Nanobody design against a DUF6922 domain

The binder covers a largely helical patch of a DUF6922 domain-containing protein from Bacteroidota, where tryptophans and phenylalanines lie among lysines and small polar residues. The target sequence may represent just one domain of that protein. All structures and binding outcomes here are computed predictions, not measurements.

Target sequence: MKPNFSKNLFWDIDYSTLNYKTNFPYILARVLDYGTWNDWKEITNYYSIKDIKETALNLRSISAKSLNFISFFTKTPIQEFRCYTQRQSFPTHWNS

Starting nanobody, 112 residues: EVQLVESGGGLVQAGGSLRLSCVASGITEPSLMLAWYRQPPGNERDWVATIALWLARYADSVKGRFTVSRDNAKNTLYLQMNSLEPEDTATYYCWDFDRDIWGQGTLVTVSS

Modelled complex:
Amino acid sequence: MKPNFSKNLFWDIDYSTLNYKTNFPYILARVLDYGTWNDWKEITNYYSIKDIKETALNLRSISAKSLNFISFFTKTPIQEFRCYTQRQSFPTHWNS
Amino acid sequence: EVQLVESGGGLVQAGGSLRLSCVASGITEPSLMLAWYRQPPGNERDWVATIALWLARYADSVKGRFTVSRDNAKNTLYLQMNSLEPEDTATYYCWDFDRDIWGQGTLVTVSS
Repeated sequence: MKPNFSKNLFWDIDYSTLNYKTNFPYILARVLDYGTWNDWKEITNYYSIKDIKETALNLRSISAKSLNFISFFTKTPIQEFRCYTQRQSFPTHWNS
Repeated sequence: EVQLVESGGGLVQAGGSLRLSCVASGITEPSLMLAWYRQPPGNERDWVATIALWLARYADSVKGRFTVSRDNAKNTLYLQMNSLEPEDTATYYCWDFDRDIWGQGTLVTVSS
């Protein structure tokens, strides 16, 4: 059974071309930043918490709010996430 | 406009129970992450419990005594407080993490 995500999350592609296995990092990032309750229900029904955690750890760019949510949800220290470390590597105001 | 209103606070004897409610109005989508905080008299606001989707986590001081739950159909967050102790005396606030809004609080007083 295929997940049924909100189509407006994927404004830059044709939804019918979405591959729920190989495009999971893209899907997860969009659901994190813009998803509704139903989109999250689809995520958890289709993907294991282990896959969600492993994928989220390597995401390039998600909002600070999304990072806090996924850190809490997966019971994973925020410092383990690439997105947290990448922000620390490019501070906006550590020189000011 | 989205608003959070807590209720269910009051005076209770040690060992007793209370159930707090936090009703959200003006929303069309349930928030993913909601929390309870409390502020003891003269102290900082402390974390009590958080629910993210269906997953609940608790501060060590309340674990086993308090249960957080939610009813999305009623847009309501609950805190069931059992085995209350005088140290639980505080104003209890709900926080909508997604929208970054707080309720006005409900006072719980636990007498010995």

Numbering runs sequentially along each chain and follows no antibody scheme. Residues belong to the binder unless marked as the target's. Each step makes its swaps in the parent sequence, the best design so far, and is judged against it. The parent changes only where stated.

Step 1. The Leu53Ile, Arg57Phe variant is predicted to perform far worse than the parent sequence, and has no reliable bound structure. In CDR2, Leu53 lies against target Trp37, Trp40, Phe69 and Phe73, while Arg57 hydrogen-bonds to the backbone of target Phe72. Phenylalanine cannot make that bond and isoleucine branches closer to the backbone, so either swap could be responsible.

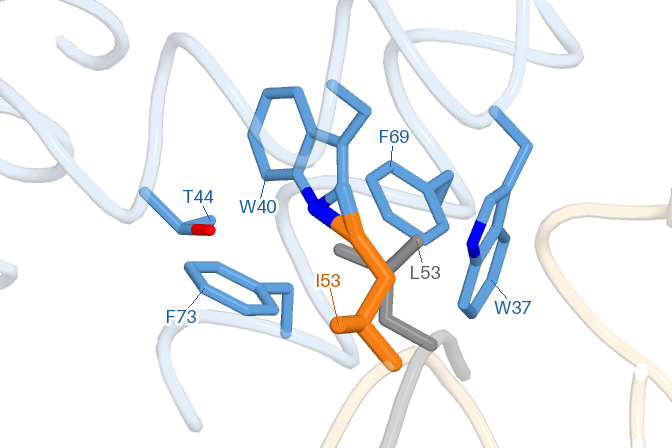
Leu53Ile near target Trp37, Trp40, Phe69 and Phe73, with the old side chain gray, the new one orange and target residues blue. Here and below, any dashes link polar atoms that lie close in one sampled model; the discussion ignores those that don't recur across predictions.

Step 2. With Ser31Arg and Thr50Phe, predicted binding drops sharply, and the binder's placement becomes uncertain. Ser31 in CDR1 only grazes target Trp37, and Thr50 in CDR2 rests on target Phe72. Both replacements are much larger, which suggests crowding at one site or both.

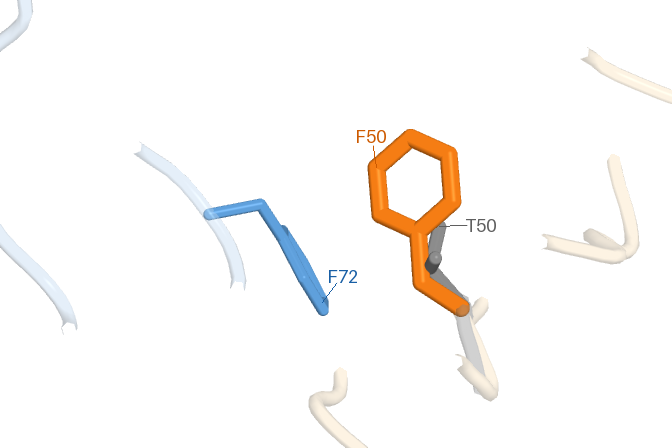
Thr50Phe beside target Phe72, with the variant laid onto the parent's pose.

Step 3. For the Pro30Lys, Leu53Phe variant, modelled binding deteriorates severely, leaving no trustworthy pose. Pro30 touches target Trp37 and may stiffen CDR1, a role that flexible lysine would fill poorly. Phenylalanine is chemically plausible among the target aromatics around position 53, and its own effect cannot be separated here.

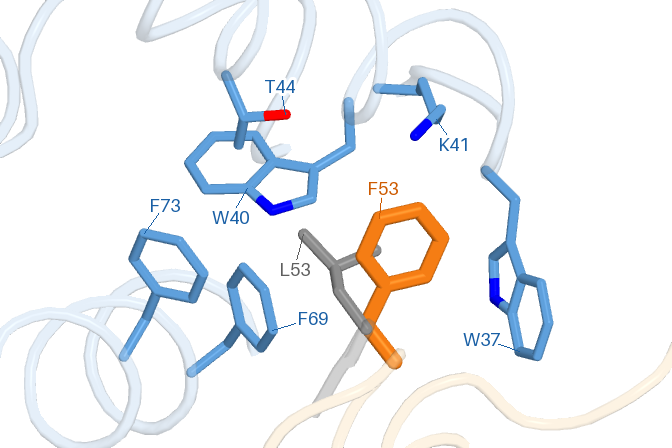
Leu53Phe among target Trp37, Trp40, Phe69 and Phe73.

Step 4. For this binder, Thr50Ser with Asp98Glu is expected to hinder binding greatly. Serine removes a methyl group beside target Phe72. Asp98 in CDR3 hydrogen-bonds to target Lys65 through its own backbone, which glutamate could also do. No dependable complex emerges, and the old contacts do not explain so large a loss.

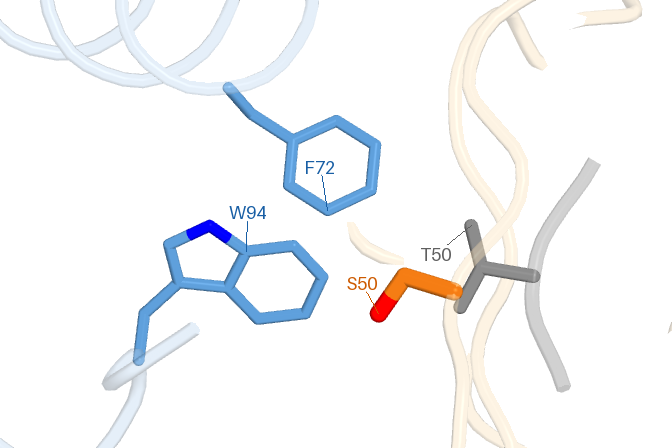
Thr50Ser near target Phe72 and Trp94.

Step 5. The computed verdict on Glu29Asn with Leu32Phe is strongly destabilizing for binding, with the docking left unresolved. Glu29 touches target Thr36, while Leu32 fits against target Trp37, Trp40 and Phe69. A rigid ring may be too bulky for that space, though the lost charge at position 29 could also matter.

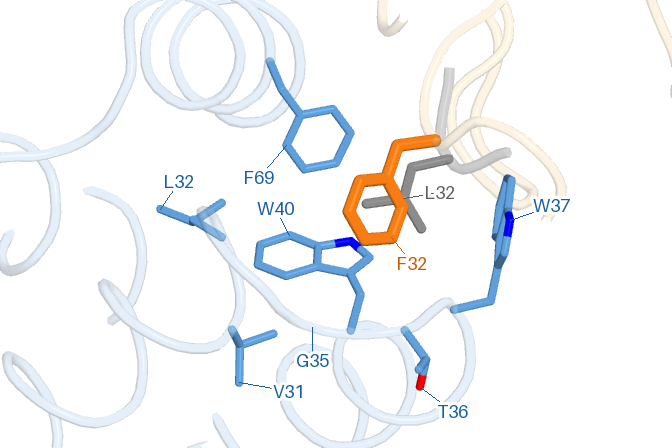
Leu32Phe near target Thr36, Trp37, Trp40 and Phe69.

Step 6. Leu53Tyr with Leu55Val is predicted to improve binding greatly. Tyr53 keeps leucine's contacts with target Trp37, Trp40, Phe69 and Phe73 and extends to target Lys41 and Thr44. Val55 holds target Phe73 and adds target Lys75, while Trp54 moves from target Thr44 to target Trp37. A ring with a polar tip plausibly suits this aromatic patch and its polar rim, although the credit belongs to the pair. Both swaps enter the parent sequence.

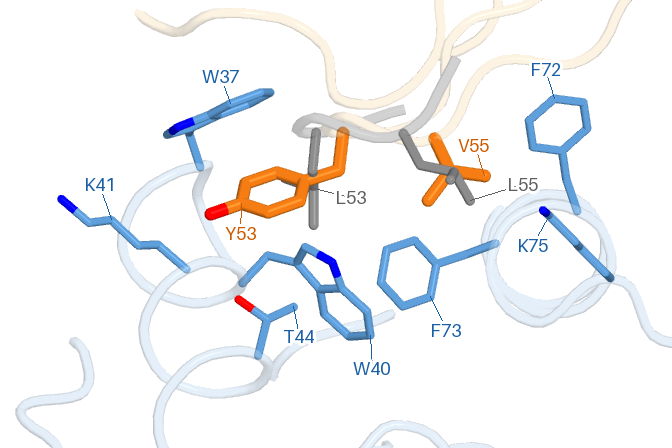
Leu53Tyr and Leu55Val with target Trp37, Trp40, Lys41, Thr44, Phe73 and Lys75.

Step 7. Against the target, the Glu29Thr, Val55Met variant performs far worse than its parent in the prediction, and finds no convincing placement. Threonine shortens and neutralizes the side chain beside target Thr36. Methionine puts a long, flexible chain where compact valine meets target Phe73 and Lys75, and may fit less well.

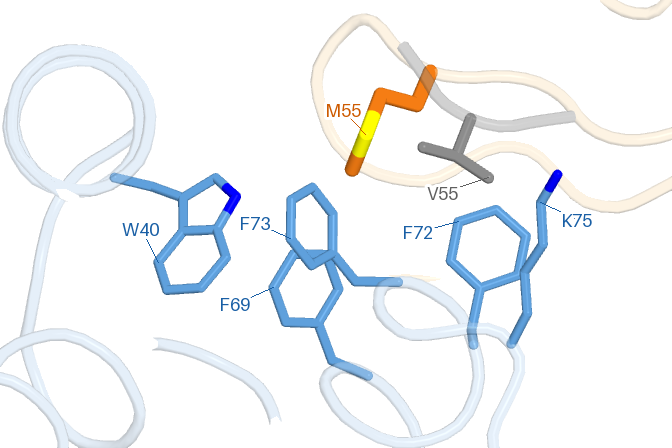
Val55Met near target Phe72, Phe73 and Lys75.

Step 8. With Phe97His, predicted binding goes up. This CDR3 residue still lies against target Lys65 and Asn68, and now also hydrogen-bonds to that asparagine. Histidine keeps a flat ring while offering nitrogens to a polar neighbour, which is the likely source of the gain. His97 is carried forward.

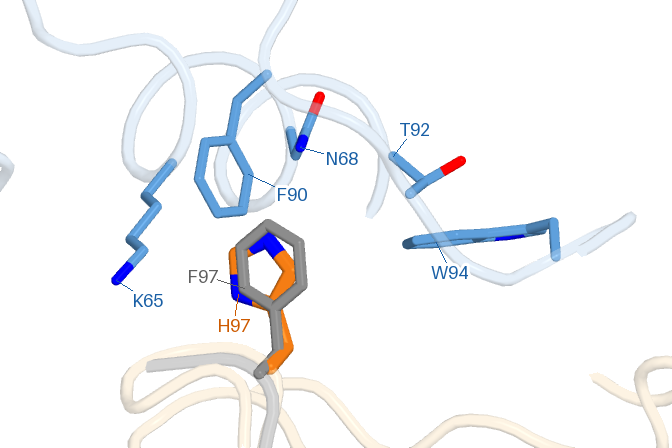
Phe97His beside target Lys65 and Asn68.

Step 9. For the Met33Thr variant, computed binding deteriorates steeply. Met33 in CDR1 reaches target Phe69, Phe72 and Trp94, whereas threonine loses the second and only brushes the others. His97 also loses packing against target Asn68. New contacts from Trp54 to target Thr44 and Phe73, and from Val55 to target Phe72, do not compensate. This lone swap suggests that methionine's nonpolar reach matters.

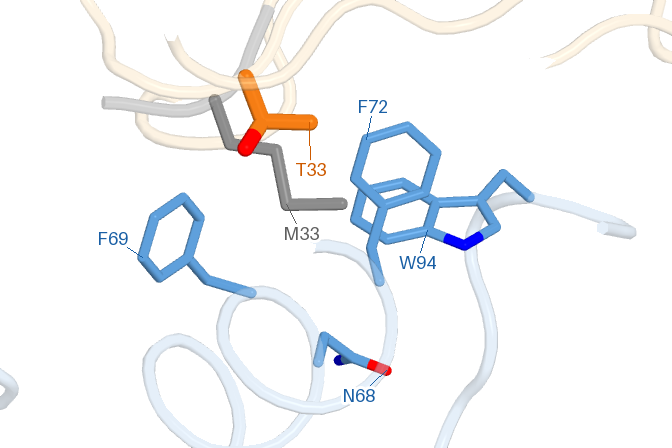
Met33Thr near target Phe69, Phe72 and Trp94.

Step 10. Tyr53His with Asp98Asn is predicted to hinder this binder's binding. The smaller His53 no longer reaches target Thr44, while Asn98 preserves the backbone hydrogen bond to target Lys65. Trp54 leaves target Trp37, and His97 loses packing against target Asn68. Framework Tyr37 and Trp47 gain target His93, and Thr50 gains target Trp94, without offsetting the loss. Either the smaller ring or the missing negative charge could be the cause.

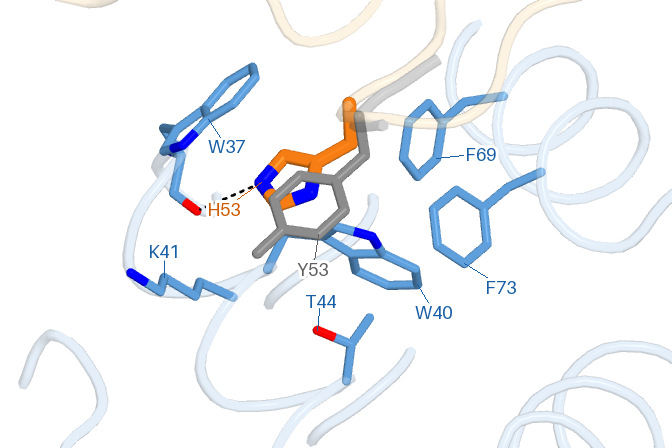
Tyr53His among target Trp37, Trp40, Lys41, Thr44 and Phe73.

Step 11. For Met33Tyr with Trp95Leu, the modelled verdict is heavily destabilizing for binding, and no credible complex forms. Tyrosine may be too rigid to follow methionine between target Phe69, Phe72 and Trp94. In CDR3, leucine replaces the broad ring that lies against target Thr92, His93 and Trp94, so both swaps disturb existing contacts.

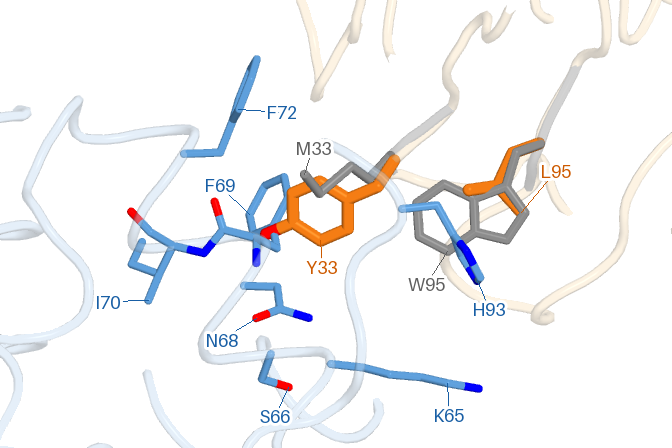
Met33Tyr and Trp95Leu near target Phe69, Phe72 and His93, with the variant laid onto the parent's pose.

Step 12. Ala52Tyr with Tyr53Gln is expected to impair binding severely, and the pose is indeterminate. Ala52 sits close against target Phe69 and Phe72, probably with little room for a ring. Glutamine meanwhile removes the aromatic face that Tyr53 presents to target Trp37, Trp40 and their neighbours.

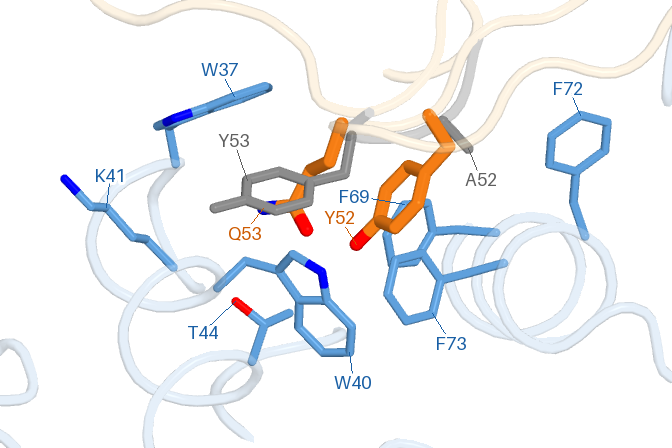
Ala52Tyr and Tyr53Gln near target Trp37, Trp40, Phe69 and Phe72, with the variant laid onto the parent's pose.

Step 13. The Met33His, Val55Leu variant is computed to perform far worse than the parent sequence, and cannot be placed reliably. Histidine brings a polar ring to methionine's aromatic surroundings, and leucine restores the starting residue beside target Phe73. Step 9 makes position 33 the likelier cause, without clearing position 55.

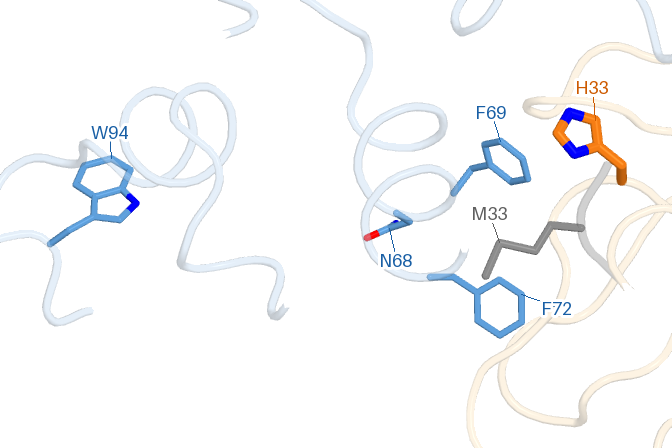
Met33His near target Phe69, Phe72 and Trp94.

Step 14. With Trp54Phe, predicted binding stays about where it is. The smaller CDR2 ring keeps the contact with target Trp37, and Met33 picks up target Asn68. The full indole therefore seems unnecessary here. The parent retains Trp54.

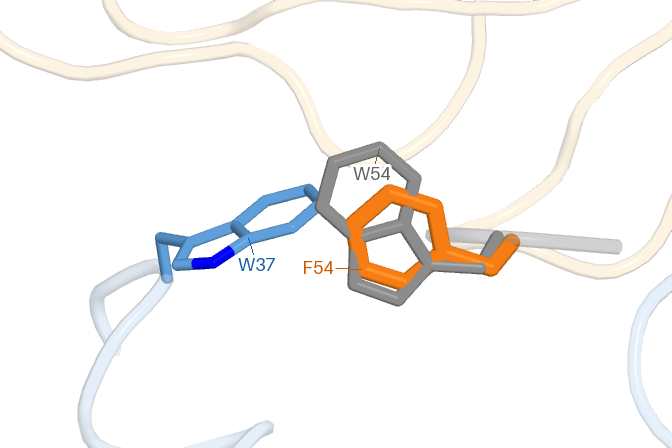
Trp54Phe beside target Trp37.

Step 15. For the Ala52Leu, Ala56Thr variant, modelled binding falls a long way, with no well-defined docking. Ala56 makes no lasting contact with the target, whereas Ala52 meets target Phe69 and Phe72. As in step 12, crowding at position 52 is plausible, though threonine could also distort CDR2.

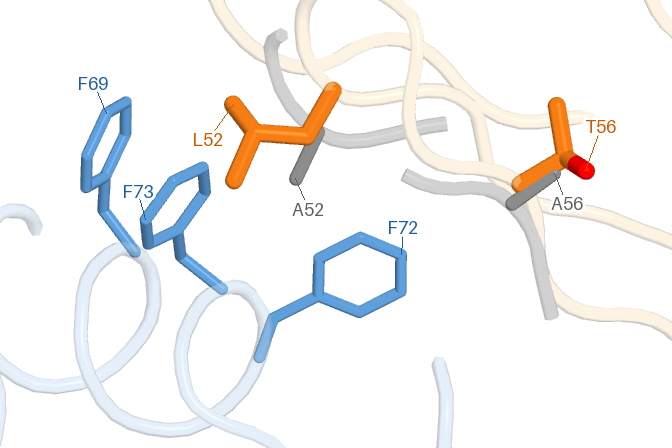
Ala52Leu and Ala56Thr near target Phe69, Phe72 and Phe73.

Step 16. For this binder, Thr50Ala with Arg57Gln helps predicted binding. Ala50 keeps the contact with target Phe72. Arg57 by now only rests on that residue, whereas Gln57 also hydrogen-bonds to its backbone and touches target Lys75, as arginine does in the starting design. Ala52 gains target Phe73, and Tyr53 loses target Phe69. A neutral amide may sit more comfortably beside lysine, and alanine may allow a closer approach, but neither is tested alone. Both join the parent sequence.

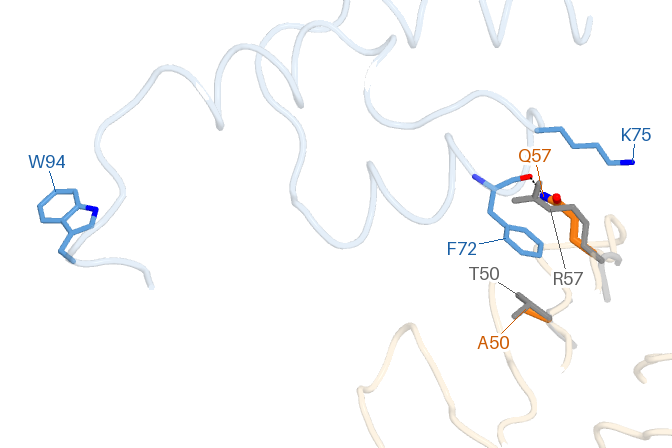
Thr50Ala and Arg57Gln with target Phe72, Lys75 and Trp94.

Step 17. The predicted verdict on Ile51Arg with Tyr53Leu is strongly destabilizing for binding. Ile51 skims target Phe72, and arginine makes no persistent contact. Leu53 keeps target Trp37, Trp40 and Phe73 but gives up target Lys41 and Thr44, and Glu29 loses its hydrogen bond to the backbone of target Trp37. This supports the value of tyrosine's reach, although arginine may separately unsettle CDR2.

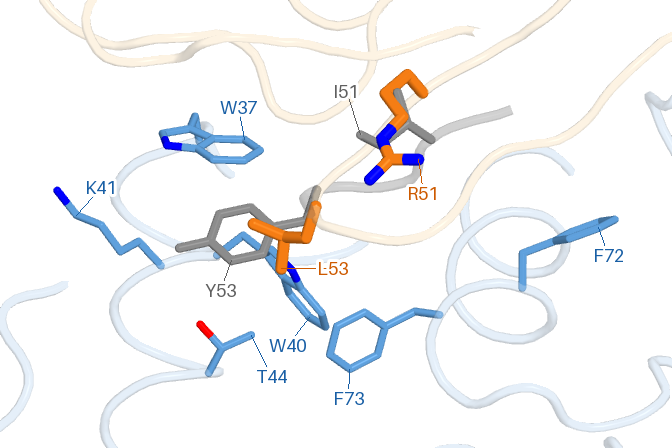
Ile51Arg and Tyr53Leu near target Trp37, Lys41, Thr44 and Phe72.

Step 18. Pro30Asp with Leu32Arg is expected to impair binding. Asp30 still touches target Trp37. Arg32 keeps target Phe69 but trades target Trp37 and Trp40 for hydrogen bonds to target Ser66 and the backbone of target Leu32. CDR2 contacts shift too: Tyr53 regains target Phe69 but loses target Lys41 and Thr44, Ala52 loses target Phe73, and Trp54 gains target Trp40 and Thr44. The new polar bonds apparently do not repay the disrupted packing.

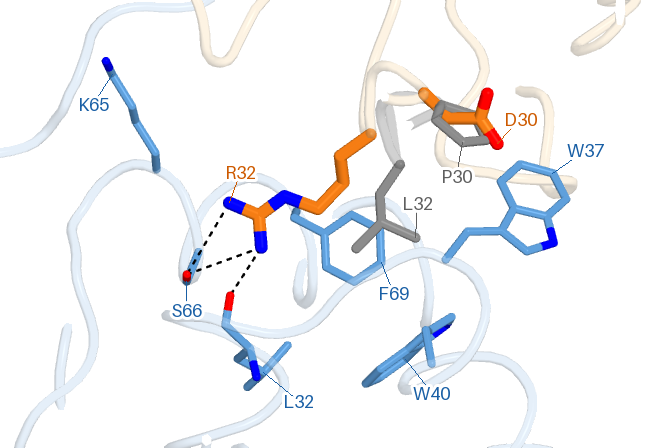
Pro30Asp and Leu32Arg near target Leu32, Trp37, Trp40, Ser66 and Phe69.

Step 19. Against the target, the Glu29Ser variant is predicted to perform on par with the parent sequence. Glu29 touches target Thr36 and hydrogen-bonds to the backbone of target Trp37, while serine keeps neither contact. These interactions seem dispensable, which points toward the partner swaps in steps 5 and 7. Glu29 stays.

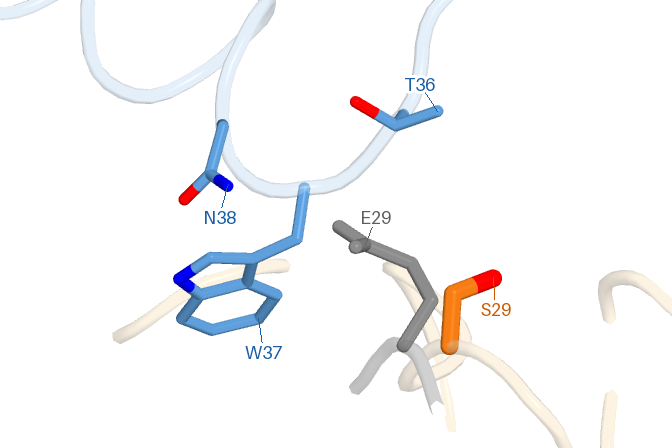
Glu29Ser near target Thr36, Trp37 and Asn38.

The best design overall comes from step 16 and carries Thr50Ala, Leu53Tyr, Leu55Val, Arg57Gln and Phe97His. Its modelled interface is confident, and it is predicted to bind far better than the starting nanobody.

Final sequence: EVQLVESGGGLVQAGGSLRLSCVASGITEPSLMLAWYRQPPGNERDWVAAIAYWVAQYADSVKGRFTVSRDNAKNTLYLQMNSLEPEDTATYYCWDHDRDIWGQGTLVTVSS

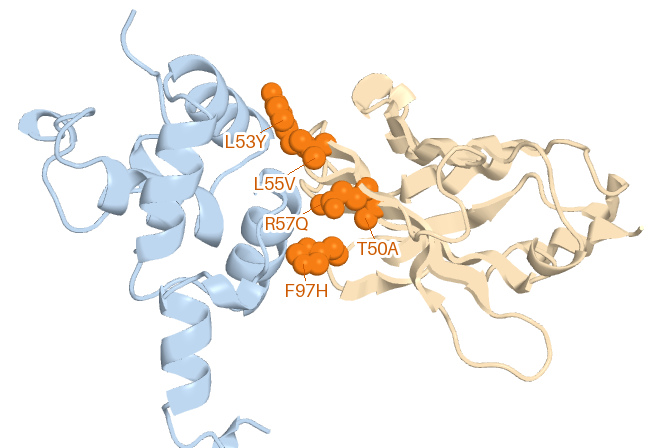
The whole final complex, with the target pale blue, the binder pale orange and side chains that differ from the start as orange spheres.

The predictions favor close nonpolar packing over target Trp37, Trp40, Phe69, Phe72 and Phe73, mainly from CDR1 and CDR2. They favor leucine at binder position 32, methionine at 33, alanine at 50 and 52, compact valine at 55, and a tyrosine at 53 that reaches target Lys41 and Thr44. Pro30 and framework Arg70 and Asn72 also cover target Trp37. At the polar edges, the preferred design uses His97 to bond with target Asn68, Gln57 with the backbone of target Phe72, and the backbone of Asp98 with target Lys65. Position 29 tolerates serine, and 54 tolerates phenylalanine.

The predictions argue against shortening Met33, adding bulk at 50 or 52, putting a ring or a charge at 32, and shrinking Tyr53. Only the first of these rests on a lone swap, so the others remain inferences from paired changes.